A phenylalanine on a loop of the secreted effector protein PipB2, from Streptomyces lavendulae, lies amid the site considered here, with acidic side chains nearby. A 66-residue minibinder lays two helices across it. All structures and outcomes below are computed, and none is an experimental measurement.

Target sequence: MELRAADPEAAHWPARRLEDGSPYGADLRGAVLDGADLVSAELHGTDARGARLRGARIMGASLLDTDLRGADLSGARLRENFFEVLLDDETRVAGLTGTVFGPARLEDPAGTHHALTGADLEDWLRSRGATASVIAPLGPRRP

Starting binder: MSKLEGKTKKERLEFIYDRLIDAIEGLIFSVKKAIERGDDEDTEELMNFLKDALKSLERLKKEIEQ

Modelled complex:
Amino acid sequence: MELRAADPEAAHWPARRLEDGSPYGADLRGAVLDGADLVSAELHGTDARGARLRGARIMGASLLDTDLRGADLSGARLRENFFEVLLDDETRVAGLTGTVFGPARLEDPAGTHHALTGADLEDWLRSRGATASVIAPLGPRRP
Amino acid sequence: MSKLEGKTKKERLEFIYDRLIDAIEGLIFSVKKAIERGDDEDTEELMNFLKDALKSLERLKKEIEQ
């Protein structure tokens, strides 16, 4: 059984660069990925500011440490995503559906970050038109 | 994001690795629940997500060790 790749050309995405020049994740700033098949994509560490992901299929993709400020996820389809991302008031999620694992972080206009966990993340998403549920981790998974 | 400011690539990847382990545990639980309710299509989909996440974990480990 072969692993499904969301994009067979994923290795060709520009690398995000840290201050010391080290590659870290992908640079998708402003990318137009409407309707893209990103199922199970490795998007951790990605700079996706201003990316368009309208109606994209993102089920199972890892978004750990992904920057989604200003991104448009309207109508995106999620399922069991690792959604530890950075959001702001410009991030659009109207019509986004599915299930995610949090937490996320929300940057306010003053540049202050606020943690959105569990119900807070769910409320934030739903208040902006998403139909999404936040999955709690396993019960007391680290007693 | 701000927790990682100033961190080396290796330190950032180690952070992601730890977070991915926690997420995989949640995905394993979701697979278990799908099996218990007999939902074969959902089980297959979730198993594929799990396999992909485990491959990501393996790639991260190799990258951290380089």
């Amino acid at each position: 059984m072969e692993l499904r790749a969301a994009d067979p050309e994923a290795a060709h995405w520009p690398a995000r660069r840290l201050e010391d020049g080290s590659p870290y994740g992908a640079d998708l700033r402003g990318a137009v990925l409407d309707g893209a098949d990103l199922v199970s994509a490795e998007l951790h560490g990605t700079d996706a500011r201003g990316a368009r992901l309208r109606g994209a299929r993102i089920m199972g993709a890892s978004l750990l440490d992904t920057d989604l400020r200003g991104a448009d996820l309207s109508g995106a389809r999620l399922r069991e995503n690792f959604f530890e991302v950075l959001l702001d008031d410009e991030t659009r999620v109207a019509g986004l559906t599915g299930t995610v694992f949090g937490p996320a972080r929300l940057e306010d206009p003053a540049g202050t970050h606020h943690a959105l966990t569990g119900a807070d993340l769910e409320d934030w998403l739903r208040s902006r038109g998403a139909t999404a549920s936040v999955i709690a981790p396993l019960g007391p998974r680290r007693p | 994001m701000s927790k990682l400011e100033g961190k080396t690539k290796k330190e950032r990847l180690e952070f992601i690795y730890d977070r991915l382990i926690d997420a995989i545990e949640g995905l394993i639980f979701s697979v278990k629940k799908a099996i218990e309710r007999g939902d074969d299509e959902d089980t297959e989909e979730l198993m594929n997500f799990l396999k992909d996440a485990l491959k990501s974990l393996e790639r991260l480990k190799k990258e951290i060790e380089q």

That phenylalanine is the target's F82. The binder's first helix runs from the target's Y24 past L64 and F82 to E80, while the second lies along R79, S40, E42 and H44. Changes always refer to binder residues.

The first variant combines S30D, in the first helix, with D42F, in the second. S30 hydrogen-bonds to the target's E80, and D42 forms a salt bridge with its R79. The design ranks lower, with no reliable pose. Setting one acid against another and removing a charge pair could each be responsible.

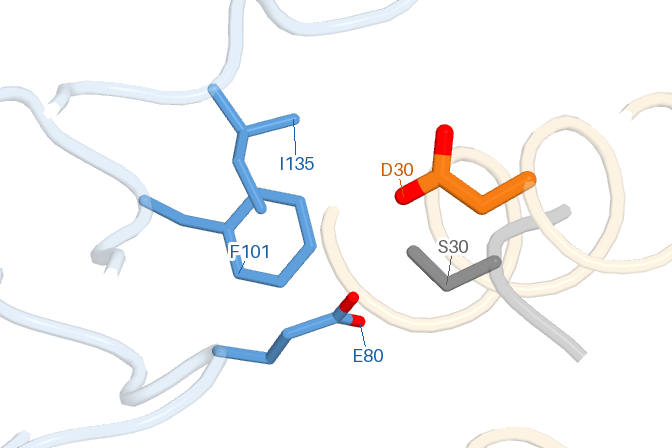
S30D near target E80, F101 and I135, with the old side chain gray, the new one orange and target residues blue. Dashes in these pictures mark polar contacts in a single prediction; only those that persist from model to model count as bonds in the text.

L20E and D22N both fall in the first helix, where L20 rests on the target's L64 and F82 and D22 grazes R141. The ranking hardly moves, so the starting design stays. The glutamate only brushes S62 and L64, but the asparagine reaches F82 and binder R12 gains a salt bridge to target D65, so gains may offset losses.

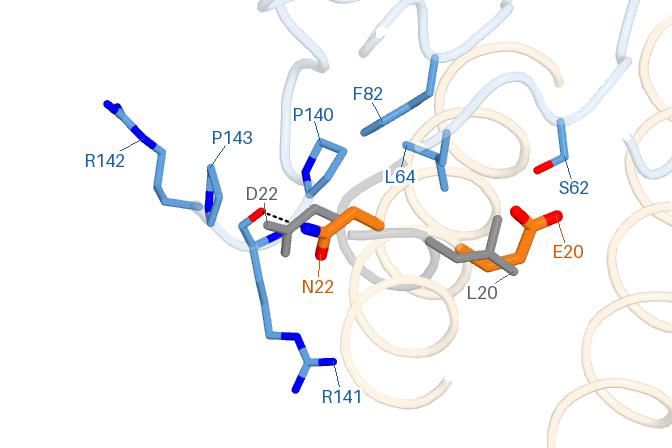
L20E and D22N with target S62, L64, F82 and R141.

K9Q and E25H come next, in the same helix. K9 lies against the target's L18, S22 and P23 and hydrogen-bonds to the P23 backbone, while E25 skims L138 and R141. The modelled interface improves, and both changes enter the running best. Glutamine keeps the backbone bond, and histidine only grazes L138. With nothing new gained, the contacts do not explain the result.

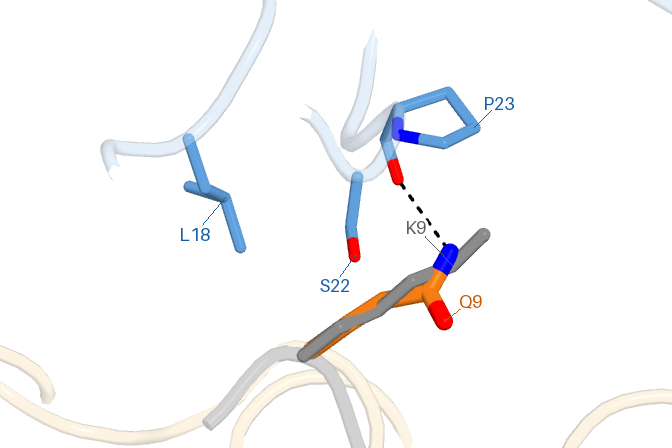
K9Q with target L18, S22 and P23.

In the second helix, S56V and R59K alter two partners of the target's E42, one hydrogen-bonded and the other salt-bridged. The pair is predicted to be harmful. Lysine preserves the bridge, but valine has no hydroxyl to offer the carboxylate, which may be the cost.

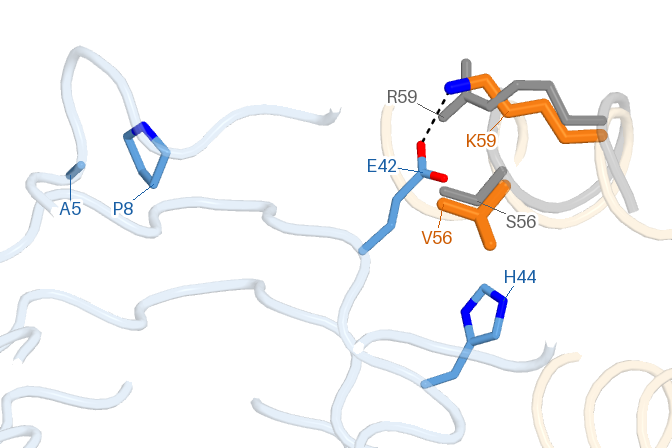
S56V and R59K with target E42 and H44.

R19K shortens a first-helix residue that leans on the target's L64 and forms a salt bridge with E84, and L60F enlarges a second-helix residue touching H44. This variant is far less likely to bind, by the model, and has no dependable pose. Lysine may not reproduce arginine's reach and flat contact surface, or the phenyl ring may be too bulky.

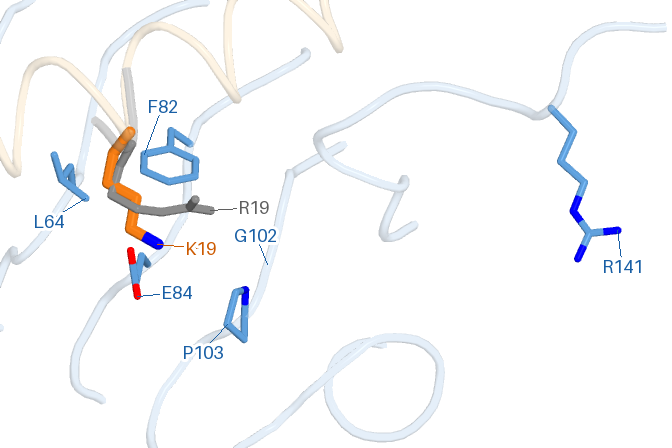
R19K with target L64, F82, E84 and R141.

L4R changes the binder's opening loop where it meets the target's D65, and A53E changes a second-helix alanine against F82. The modelled interface deteriorates sharply. The arginine finds no lasting partner, despite the acid its predecessor touched, and the glutamate merely grazes G60. Both replace nonpolar contacts with charges that seem to go unpaired.

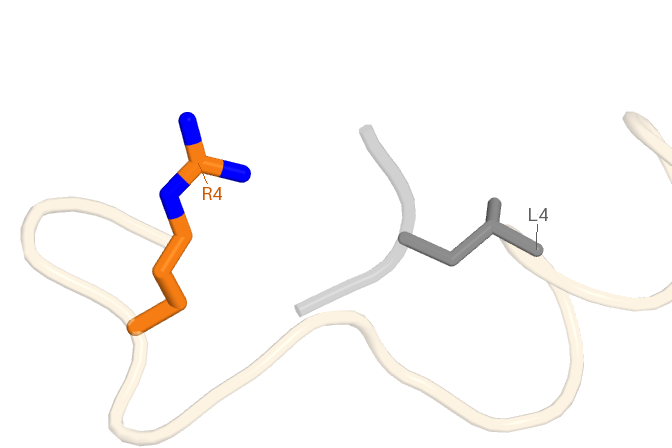
L4R, with the old binder laid onto the new pose and no target residue close enough to draw.

L4Q revisits the contact with target D65, together with F49W in the second helix, where F49 sits on the target's M59, G60 and R79. The variant ranks much lower and cannot be placed with confidence. The larger indole may not fit against a glycine's backbone, though the loss of L4 is again a suspect.

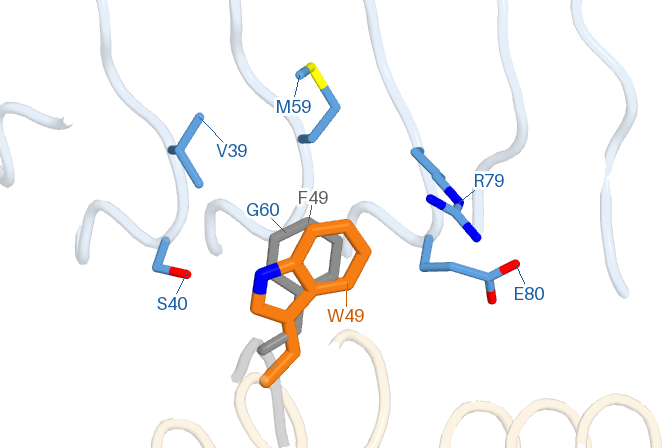
F49W with target M59, G60, R79 and E80.

L20M and G26L lie in the first helix. In the running best, L20 touches the target's F82, while G26 scarcely reaches F101 and L138. Together they are predicted to stabilize the complex, and both are carried forward. Methionine spans L64 and F82, and leucine settles against F101 and P137. Added nonpolar contact is the likely reason, though the credit cannot be divided.

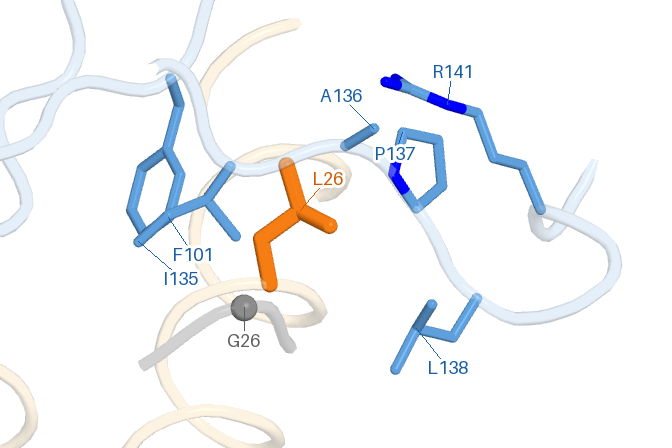
G26L with target F101, I135, P137 and L138.

L26M replaces that leucine on the target's F101 and P137, and S30D again replaces the serine bonded to E80. The design ranks lower. Methionine keeps both contacts and adds L138, but the aspartate sits beside E80, like charge against like, and three other first-helix contacts slip. Repulsion would fit both S30D variants, although neither isolates it.

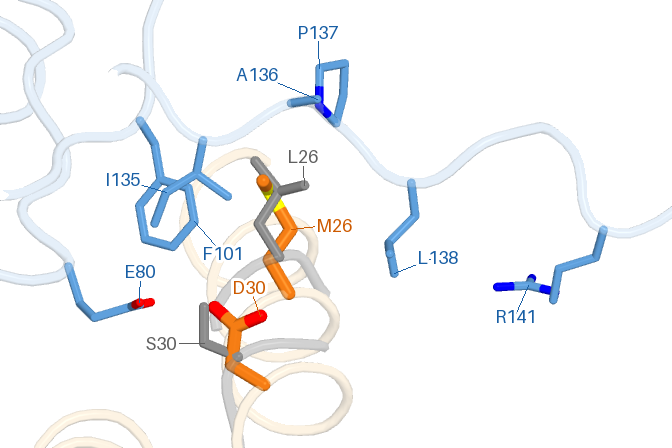
L26M and S30D with target E80, F101, P137 and L138.

M20Q and F29Y add polarity to first-helix residues resting on the target's L64 and F82, and on L138, respectively. Binding becomes less likely, by the model. Tyrosine holds L138, but glutamine only skims S62 and L64, and binder L27 loses F82 and F101. Looser packing may be responsible, even though binder R19 and D22 now reach F82.

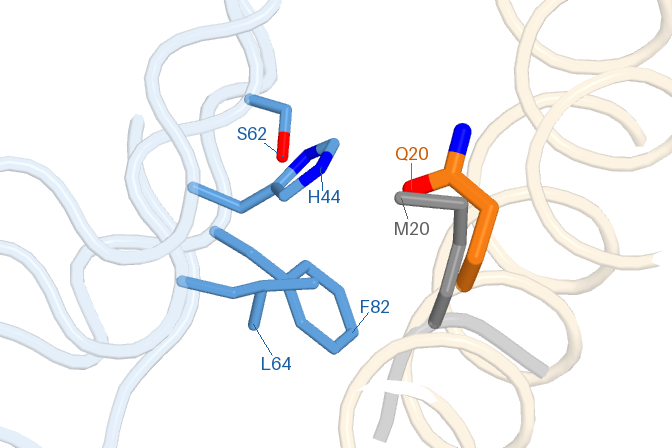
M20Q with target H44, S62, L64 and F82.

Q9G removes the side chain that touches the target's L18 and S22 and bonds to P23, while L26D puts an acid where leucine meets F101 and P137. The changes are predicted to destabilize the complex. Glycine loses the hydrogen bond, and aspartate still lies against both rings, a nonpolar setting that probably suits its charge poorly.

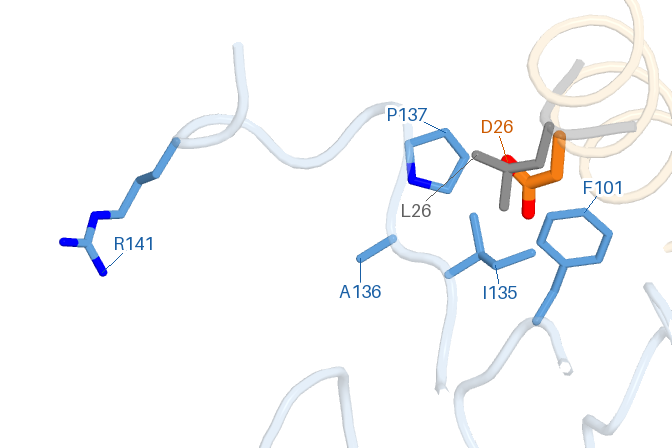
L26D with target F101, I135 and P137.

K7G trims a loop residue that just brushes the target's L18, and L13I reshapes a first-helix leucine on Y24. The variant ranks lower. Both contacts persist and binder I16 regains target D65, so the contacts offer no explanation. Glycine's flexibility or isoleucine's weaker preference for helices might matter.

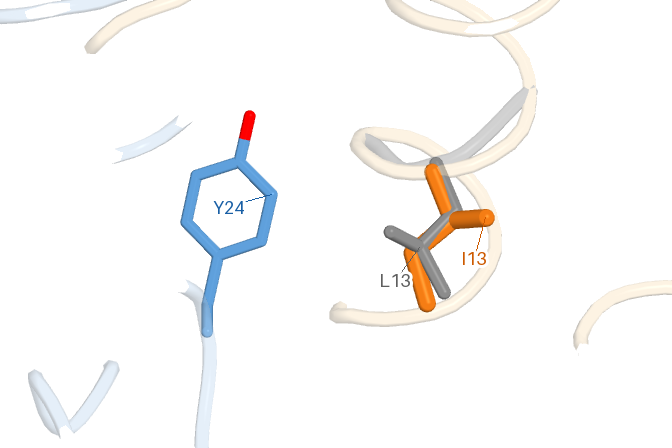
L13I with target Y24.

F15Y adds a hydroxyl to a first-helix ring at the edge of the target's E84, and A23G removes a methyl group resting on F82. The modelled interface improves, and this becomes the running best. Tyrosine lies against E84 and hydrogen-bonds to it. Glycine makes only glancing contact, and binder L27 and A53 also lose F82, so the new bond is the more plausible source of the gain.

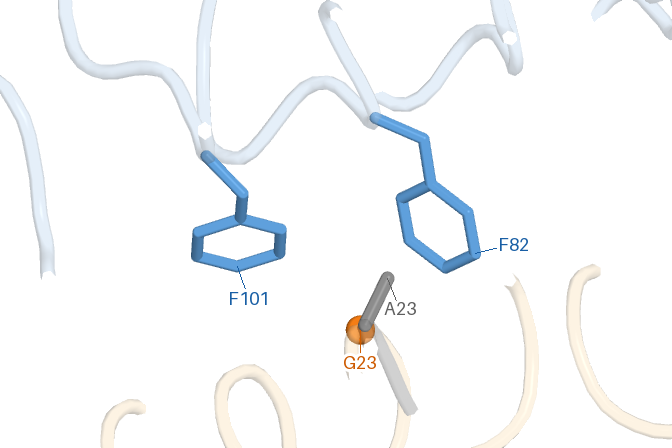
A23G with target F82 and F101.

K7W puts a large ring at the loop position near the target's L18, and F49H a smaller, more polar one where phenylalanine covers M59, G60 and R79. The pair is predicted to be very harmful. Tryptophan still only grazes L18, while histidine loses R79. Along with the F49W variant, this suggests that phenylalanine fits closely here, though both came with a second change.

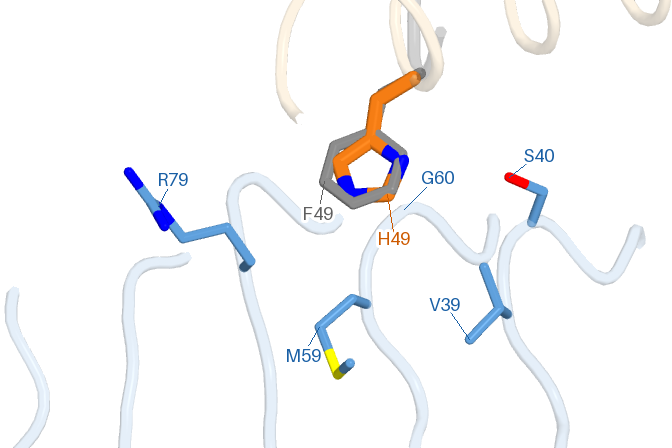
F49H with target M59, G60 and R79.

I16T alters a first-helix residue nestled among the target's Y24, H44 and L64, and L26I rebranches the leucine on F101. The modelled interface deteriorates. Yet threonine hydrogen-bonds to Y24, isoleucine adds I135 and P137, and binder R12 bridges to target D65. The contacts explain this poorly, although burying a hydroxyl in place of a larger nonpolar group may carry a cost.

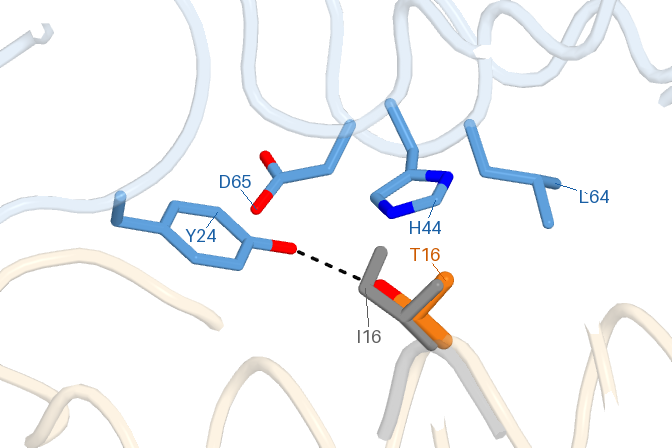
I16T with target Y24, H44, L64 and D65.

M1V changes the binder's first residue, which skims the target's H113, and E45N neutralizes a second-helix acid paired with R79. They are predicted to be harmless but bring no gain, and are not kept. Valine brushes R105 and asparagine has no steady partner. That salt bridge appears dispensable, perhaps because binder D42 also serves R79.

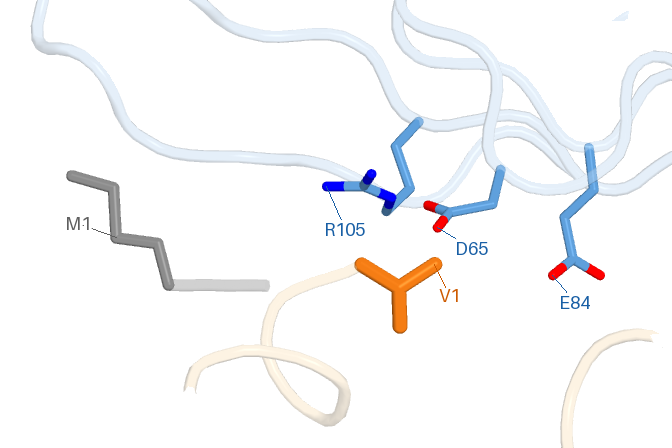
M1V, with the old binder laid onto the new pose, and target D65, E84 and R105.

The best design overall carries K9Q, F15Y, L20M, A23G, E25H and G26L. It ranks far higher than the start, with a confidently predicted interface.

Final binder: MSKLEGKTQKERLEYIYDRMIDGIHLLIFSVKKAIERGDDEDTEELMNFLKDALKSLERLKKEIEQ

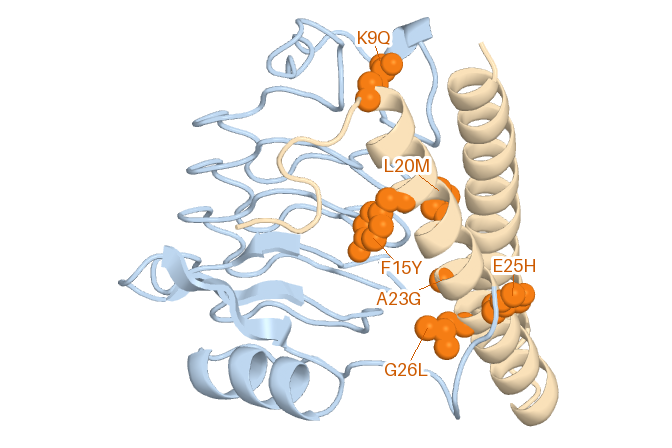
The final complex, with the target pale blue, the binder pale orange and side chains that differ from the start as orange spheres.

Since every variant pairs two changes, the preferences of single positions remain inferences. The predictions favor a nonpolar face on the binder's first helix: L13 and I16 on the target's Y24, M20 across L64 and F82, and L26 and L27 on F101. On the second helix, they favor keeping F49 over the target's M59, G60 and R79.

Around these, the favored designs give the target's acids hydrogen-bond donors: Y15 and R19 for E84, S30 for E80, and S56 for E42. Binder Q9 bonds to the target's P23 backbone and D42 pairs with R79, while positions 1 and 45 look tolerant. The predictions argue against an acid facing E80, a charge at binder position 26 or 53, a polar replacement for L4, and a different ring at position 49. Even conservative swaps need care, since R19K and L13I both appear in lower-ranked variants.